Interviewer: The starting design is a 64-residue minibinder against a RidA family protein.

The target sequence is MDRLNIASGGKWEDIVGYSRAVRAGNMIFVAGTTAYSDNGIVGINDPYTQAVYIFKKIESAINEAGGQLKDVVSTRMFVTDISNWEEVGKAHGEFFKDIKPVATMVEVSSLIDPGLLVEIEAIAVV

The binder starts as DRYDELIEYYEAQGYEVTFRDPDDTYVSLDHPNGREWALFVYNKKTDKLTVIVDTDDGVETYTI

Here is the predicted structure of the unmutated complex.
């Protein structure tokens, strides 16, 4: 099975040993993605903006692995407050309303930084 | 509208619009260098427009 690891250049990727995305044959796995950036968190107190930024980053990772957003078959969304589901769901709909991947949204007790409201992983099949 | 001025500003810097949501809640622009992009996000709930620019020098954000 052909395999390609996509890196994002983050220092933790080499220390912890993980990839931004992995392509294995016709499948692309995108690691859990947050609104963290090198200048802090994008979309403070704004789960909609965090989700839109996250989906753009996921799309970029998929493109680098040779896929397209339309190839996404599954999304998993981890939120710190499930009452934000409408704002996160709105962002999801804007990216995926014509693609319609299977989707999961669940509440978790925390993400790696308290300012992060949403973390999303995705699977694509080309 | 306000997106038109922002789009023109970034197009003058070489960015190209790659997607504009039909409800005008976000606009995505890519730079032909393949590394930089800009994203405009309008949150109707808060009435805030966030501009996110991923450049070679880092990510810049501001709210209008």
């Amino acid at each position: 099975m052909d395999r390609l690891n996509i890196a994002s250049g983050g220092k933790w990727e080499d220390i912890v040993g993980y990839s931004r995305a992995v392509r294995a044959g016709n499948m692309i796995f995108v690691a859990g993605t947050t609104a963290y950036s090198d200048n802090g968190i994008v979309g403070i107190n704004d789960p909609y903006t965090q989700a839109v930024y996250i989906f753009k980053k996921i799309e970029s990772a998929i493109n680098e692995a040779g896929g397209q957003l339309k190839d996404v078959v599954s999304t998993r969304m981890f939120v710190t407050d499930i009452s934000n589901w409408e704002e996160v769901g709105k962002a999801h709909g804007e990216f995926f309303k014509d693609i319609k991947p299977v989707a999961t949204m669940v509440e978790v007790s925390s993400l790696i930084d308290p300012g992060l409201l949403v973390e999303i992983e995705a699977i694509a099949v080309v | 509208d306000r997106y038109d001025e922002l789009i023109e500003y970034y197009e003058a810097q070489g960015y190209e619009v790659t997607f504009r949501d039909p409800d005008d809640t976000y606009v995505s622009l890519d730079h032909p260098n393949g590394r930089e992009w800009a994203l405009f996000v309008y949150n109707k709930k808060t009435d805030k427009l966030t501009v996110i620019v991923d450049t070679d020098d880092g990510v810049e954000t501001y709210t209008i």

How does it sit?

Designer: It lays a beta sheet across the target's helices. Binder Y26, W37, L39, V41, T50 and I52 cover a patch made of target V42, Y48, T49, V52, Y53, K56, E94 and F95. Around it, binder S28 and D30 bond to target K56, binder N43 to target D46, and binder K45 to target E87. Every structure and outcome here is a computed prediction, with no measurement behind it.

Interviewer: Each candidate is compared with the parent sequence, the best design so far. Should I expect Q13→K to boost binding?

Designer: No, expect no real change. Position 13 is on the binder's first helix, where neither glutamine nor lysine keeps any lasting contact with the target. The swap is dropped.

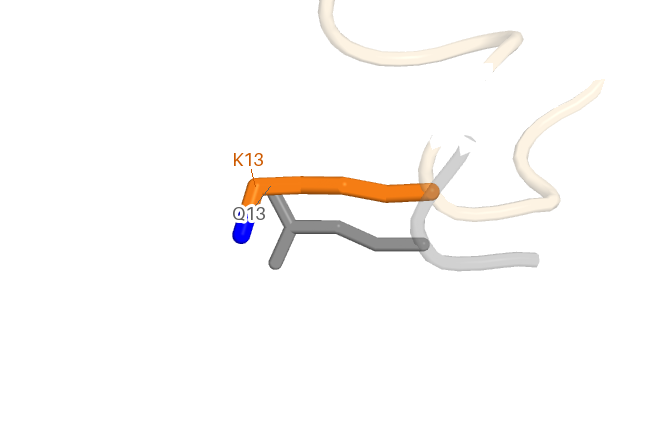
Binder Q13→K, with no target residue near enough to draw; close-ups show old side chains in gray, new ones in orange and target residues in blue. Here and below, any dashes link polar atoms that lie close in one sampled model; only those that persist from model to model count as bonds in the text.

Interviewer: Is D57→K bad news for predicted binding?

Designer: Neither good nor bad. The swap reverses a charge in a binder loop, but neither side chain has a steady partner on the target. Binder T25 comes to rest against target Y48, to no evident benefit, and the parent sequence stands.

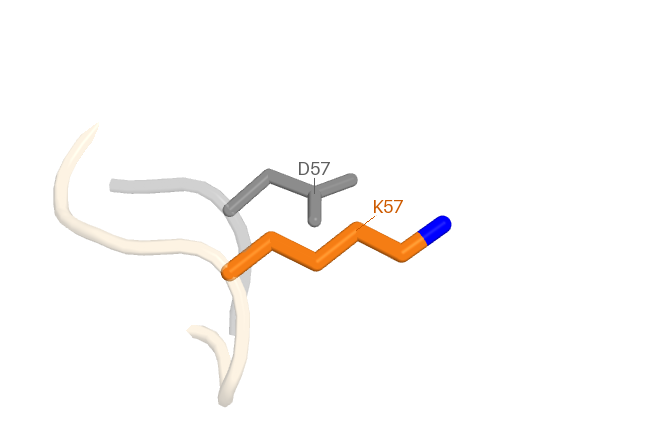
Binder D57→K, with no target residue close enough to show.

Interviewer: If the binder carried Y26→W, would its modelled binding get stronger?

Designer: No, it would stay about the same. On the second strand, tyrosine lies against target V52, E94 and F95. Tryptophan covers the same residues and adds a hydrogen bond to E94, while binder T25 gains contact with target Y48 and a hydrogen bond to target K90. There seems to be room for the larger ring, but extra contacts need not mean a better design. Tyrosine stays.

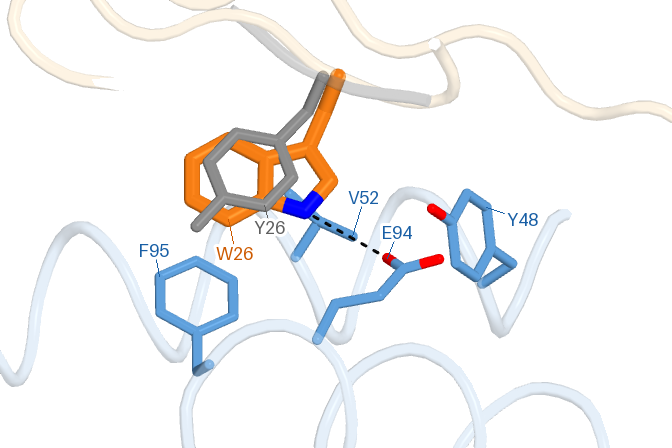
Binder Y26→W beside target Y48, V52, E94 and F95.

Interviewer: Is T50→Q deleterious to binding?

Designer: Yes, it is predicted to be. Threonine on the fourth strand sits against target T49. With glutamine, the binder cannot be placed reliably, so there are no new contacts to read. A short, branched side chain suits a strand, and I infer that a longer, more flexible one fits this spot less well. Threonine is retained.

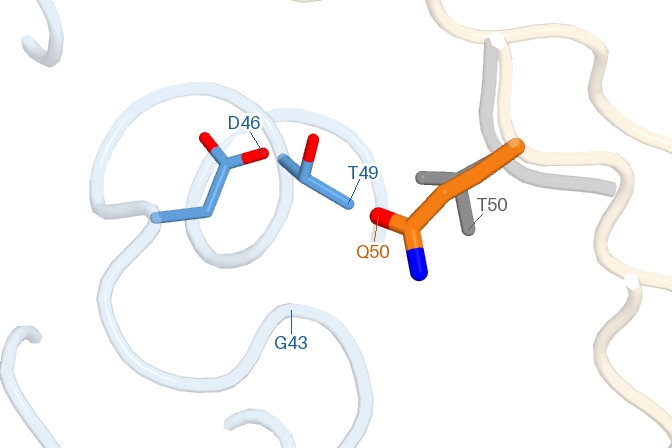
Binder T50→Q with target G43, D46 and T49.

Interviewer: What does V41→Y do to the predicted affinity?

Designer: It lowers it sharply. Valine on the third strand nestles among target Y48, T49 and V52, whereas the tyrosine candidate has no trustworthy bound arrangement. The likely reason is that a space suited to valine cannot take a large ring with a polar tip. The swap is discarded.

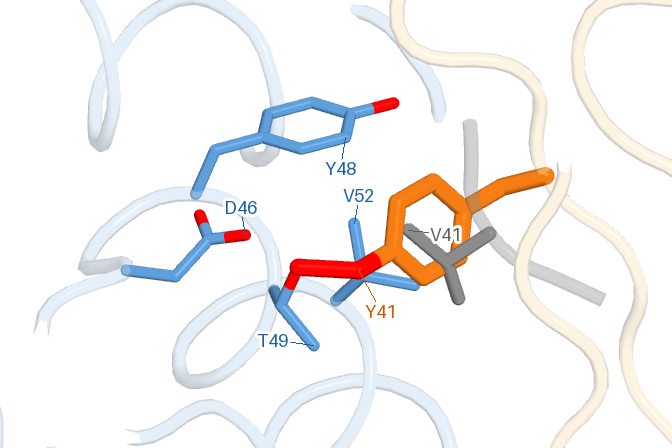
Binder V41→Y among target D46, Y48, T49 and V52.

Interviewer: Suppose I say D21→E would impair recognition of the target. True?

Designer: Not true; predicted recognition stays steady. This loop aspartate touches target E94, placing negative charges close together. The longer glutamate reaches target K97 for a salt bridge but remains against E94, so the repulsion may blunt any gain. The parent sequence keeps aspartate.

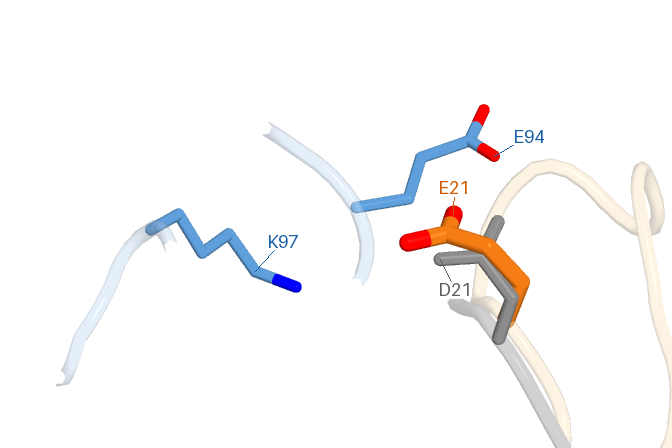
Binder D21→E near target E94 and K97.

Interviewer: Should I expect I52→L to boost binding?

Designer: No, expect a decline. Isoleucine on the binder's fourth strand rests on target V42 and Y53, and with leucine the docking becomes uncertain. The two are equally large and similarly hydrophobic, which points to shape: isoleucine branches nearer the backbone, which favors strands and may fit this surface better. Isoleucine remains.

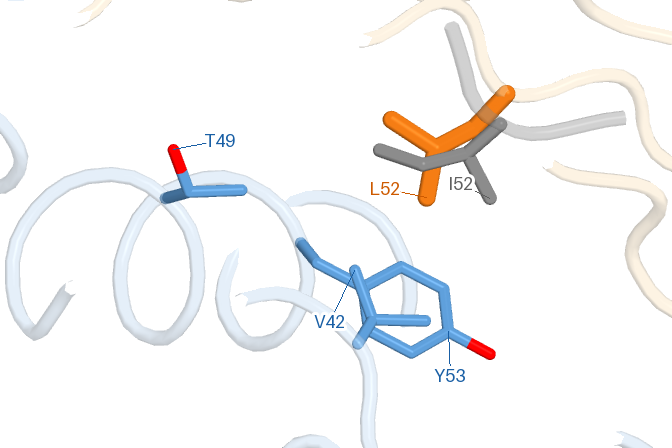
Binder I52→L with target V42, T49 and Y53.

Interviewer: Is the combination of Y26→F, Y42→F and T61→S bad news for binding?

Designer: No, the prediction is good news. Binder F26 lacks tyrosine's hydroxyl but still covers target V52, E94 and F95. Binder position 42, on the third strand, only grazes target Y48 with either ring. On the fifth strand, serine touches target V42 more lightly than threonine does. Elsewhere, binder T25 settles against target Y48, and binder D23 forms a salt bridge with target K90 while nearing the negative E94.

Shedding hydroxyls may make the rings easier to bury, but no single swap can take the credit. All three enter the parent sequence.

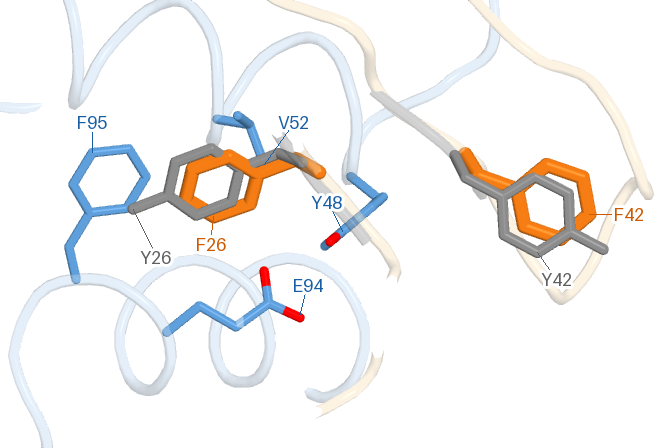
Binder Y26→F and Y42→F with target Y48, V52, E94 and F95.

Interviewer: If that binder carried F42→M, would its binding get stronger?

Designer: No, it is expected to weaken instead. Both side chains merely brush target Y48, so direct contact explains little. Binder D23 and T25 lose their bonds to target K90, although D23 also moves clear of target E94. Perhaps a ring at 42 steadies the binder's own structure in a way flexible methionine cannot. Phenylalanine stays.

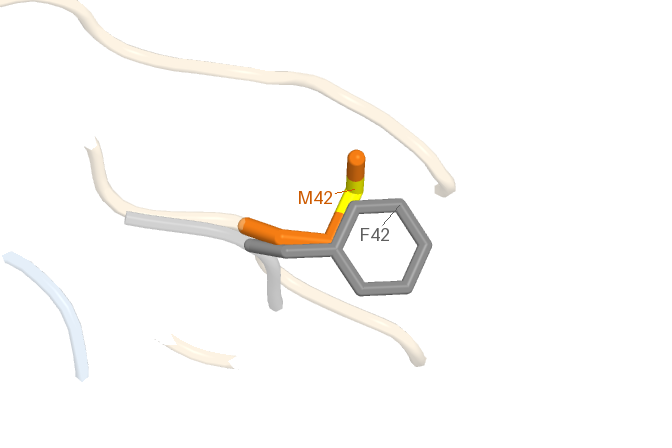
Binder F42→M, with no target residue within drawing distance.

Interviewer: Is V41→L deleterious?

Designer: Yes, severely so in the prediction. Valine's seat among target Y48, T49 and V52 gives way to a complex that cannot be modelled with confidence. Leucine is hydrophobic and only one carbon larger, so taken with the tyrosine result, this suggests a strict demand on size and branching. Valine is kept.

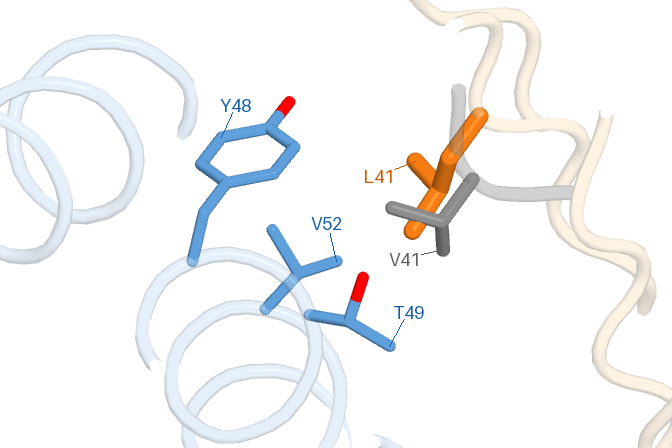
Binder V41→L among target Y48, T49 and V52.

Interviewer: What does N43→Q do to the computed affinity?

Designer: It lowers it. Asparagine on the third strand hydrogen-bonds to target D46 and lies against both D46 and Y48. Glutamine leaves the binder's placement in doubt. It carries the same amide one carbon farther out, and may overshoot its partner. The parent sequence is unchanged.

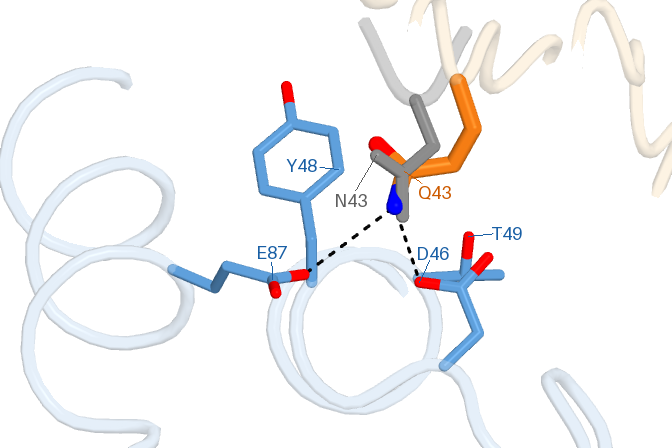
Binder N43→Q with target D46, Y48, T49 and E87.

Interviewer: K44→E would impair recognition. True?

Designer: Not true; recognition is predicted to improve. Lysine in this binder loop has no steady target contact, while glutamate just reaches target K90. Binder V59 also gains a backbone hydrogen bond to target D38, and binder T25 loses its hydrogen bond to K90. The direct contact is slight, but a negative charge plausibly suits the neighborhood of a target lysine better than a positive one. E44 joins the parent sequence.

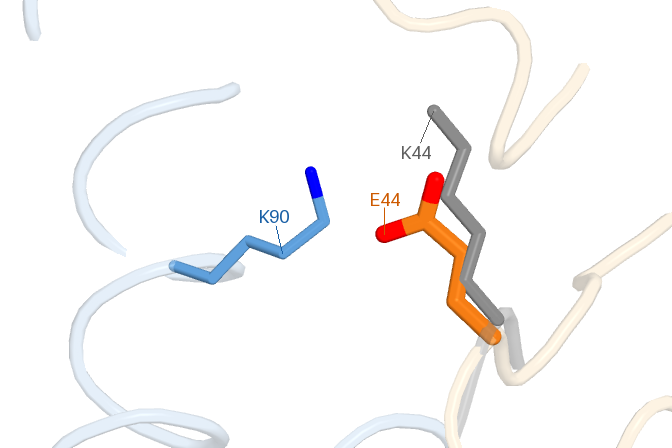
Binder K44→E near target K90.

Interviewer: Should I expect a boost from F42→W?

Designer: No, expect about the same binding. Tryptophan skims target Y48 just as phenylalanine does. That a second ring is tolerated where methionine is not fits the idea of a structural role for an aromatic residue. Binder F42 remains.

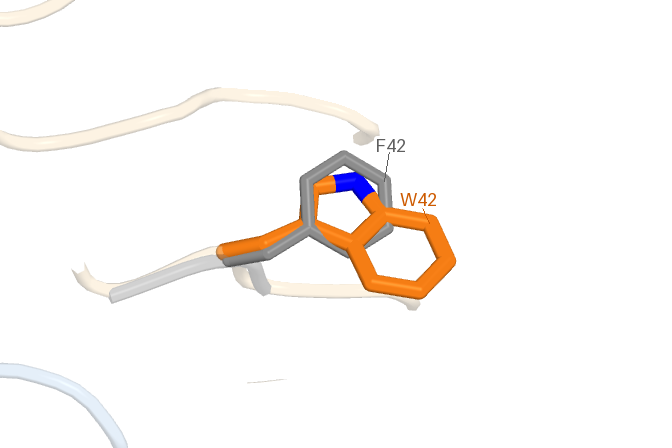
Binder F42→W, with no target residue near enough to appear.

Interviewer: Are F26→N, D30→N and G58→I together bad news for binding?

Designer: Yes, the prediction is bad news. Binder N26 hydrogen-bonds to target E94 but gives up the ring's packing against target V52, E94 and F95. On the same strand, the salt bridge from binder D30 to target K56 becomes a hydrogen bond from N30. Binder loop position 58 trades a faint contact with target D38 for one with N39.

Other contacts shift too, with target K90 losing its salt bridge to binder D23 and gaining a hydrogen bond from T25. Lost hydrophobic cover and lost charge pairing are both plausible causes, and this candidate cannot separate them. None of the swaps is kept.

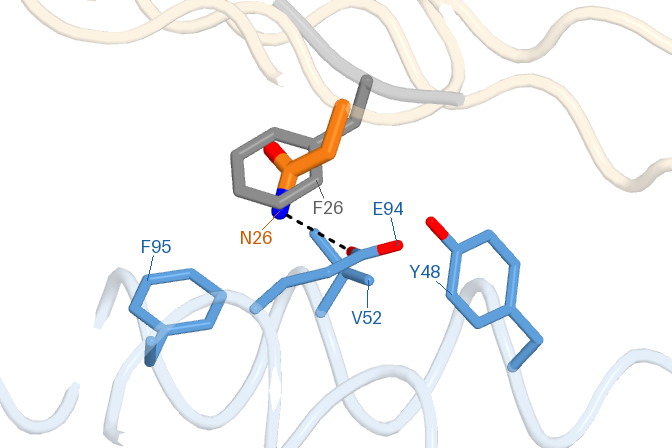
Binder F26→N beside target Y48, V52, E94 and F95.

Interviewer: If the binder carried F19→D, would its predicted binding strengthen?

Designer: No, it would stay about level. Phenylalanine on the first strand hardly reaches target E94, and aspartate sits near the like charge of target E59. Meanwhile, target K90 switches its salt bridge from binder D23 to E44, and target Y48 exchanges packing with binder T25 for N43. These trades may roughly cancel. The swap is set aside.

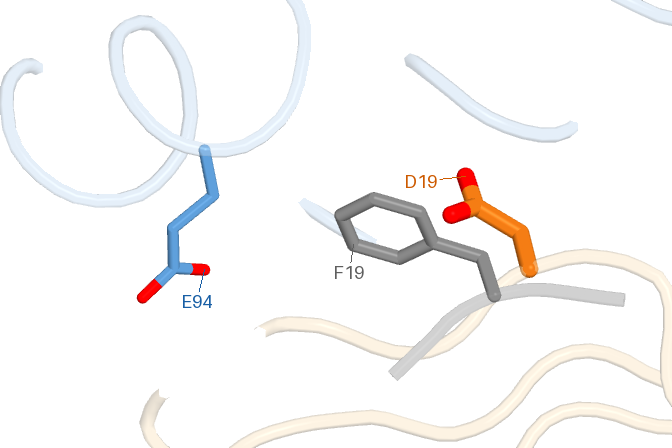
Binder F19→D with target E94.

Interviewer: Is the set F42→E, N43→G and G58→A deleterious?

Designer: Yes, predicted binding falls steeply. In the parent sequence, binder N43 hydrogen-bonds to target D46 and E87; glycine loses those bonds and only grazes target D46 and T49. Binder E42 replaces a ring with a charge, lightly touching target Y48 and T49, and alanine at 58 brushes target D38 as glycine does. Target K90 again pairs with binder E44 in place of D23.

The earlier single swaps make positions 42 and 43 the natural suspects, though the blame cannot be divided. All three swaps are dropped.

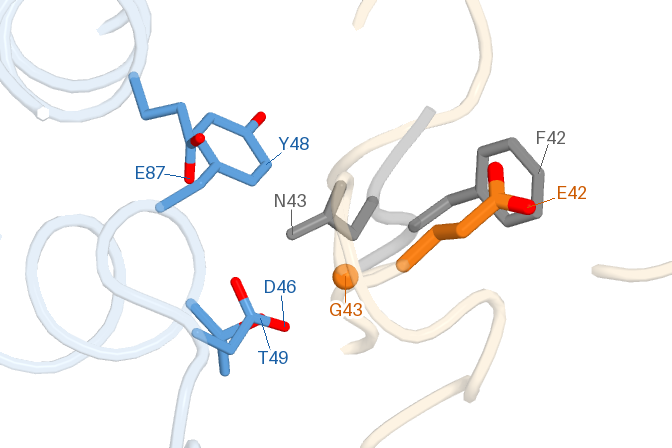
Binder N43→G and F42→E with target D46, Y48, T49 and E87.

Interviewer: What does F19→K do to the expected affinity?

Designer: It raises it greatly. Where phenylalanine makes only glancing contact with target E94, lysine hydrogen-bonds to that residue's backbone, despite lying near the positive target K97. The adjoining binder loop changes partners: D21 leaves target E94 for a salt bridge with K97, D24 moves against E94, and D23 loses its bridge to target K90.

I infer that a long hydrogen-bond donor helps anchor this edge, which neither phenylalanine nor aspartate can do, though the loop's shift may contribute. K19 is carried forward.

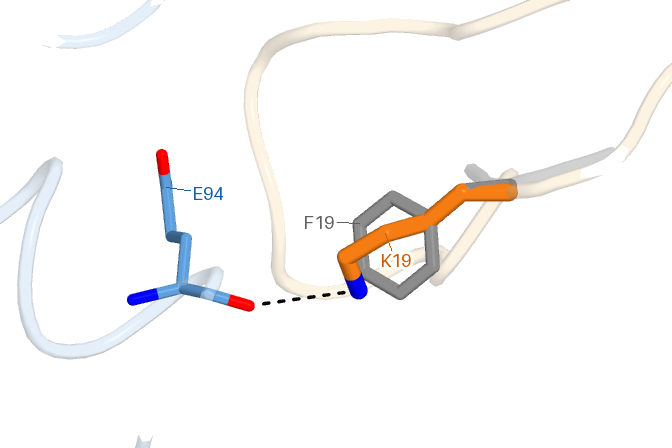
Binder F19→K with target E94.

Interviewer: Which design comes out best overall?

Designer: The one carrying F19→K, Y26→F, Y42→F, K44→E and T61→S. It is predicted to bind far better than the starting design, and its interface is modelled with confidence.

Its sequence is DRYDELIEYYEAQGYEVTKRDPDDTFVSLDHPNGREWALFVFNEKTDKLTVIVDTDDGVESYTI

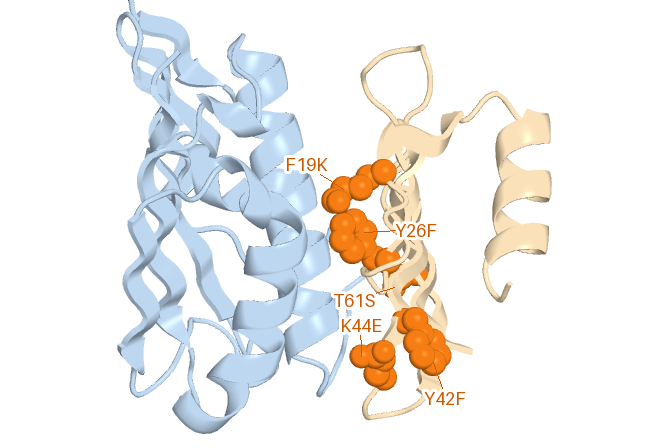
The whole final complex, with the target in pale blue, the binder in pale orange and side chains that differ from the start as orange spheres.

Interviewer: What does this target want from a binder?

Designer: The predictions favor a closely fitted sheet with beta-branched side chains: binder V41 against target Y48, T49 and V52, binder T50 against target T49, and binder I52 against target V42 and Y53. They favor an aromatic ring at binder 26, over target V52 and F95, and another at binder 42, even though that one scarcely meets the target. Binder W37 and L39 cover target Y53 and K56, but no candidate tests them.

Around that center, they favor polar groups with suitable reach and charge: asparagine at binder 43 for target D46, glutamate at 44 near target K90, and lysine at 19 for the backbone of target E94. The best design also retains salt bridges from binder D30 to target K56 and from binder K45 to target E87, neither tested alone.

Above all, the predictions argue against a larger residue at binder 41. They also discourage longer side chains at 43 and 50, altered branching at 52 and loss of the ring at 42. Where the fit is close, even a chemically conservative swap can cost predicted binding.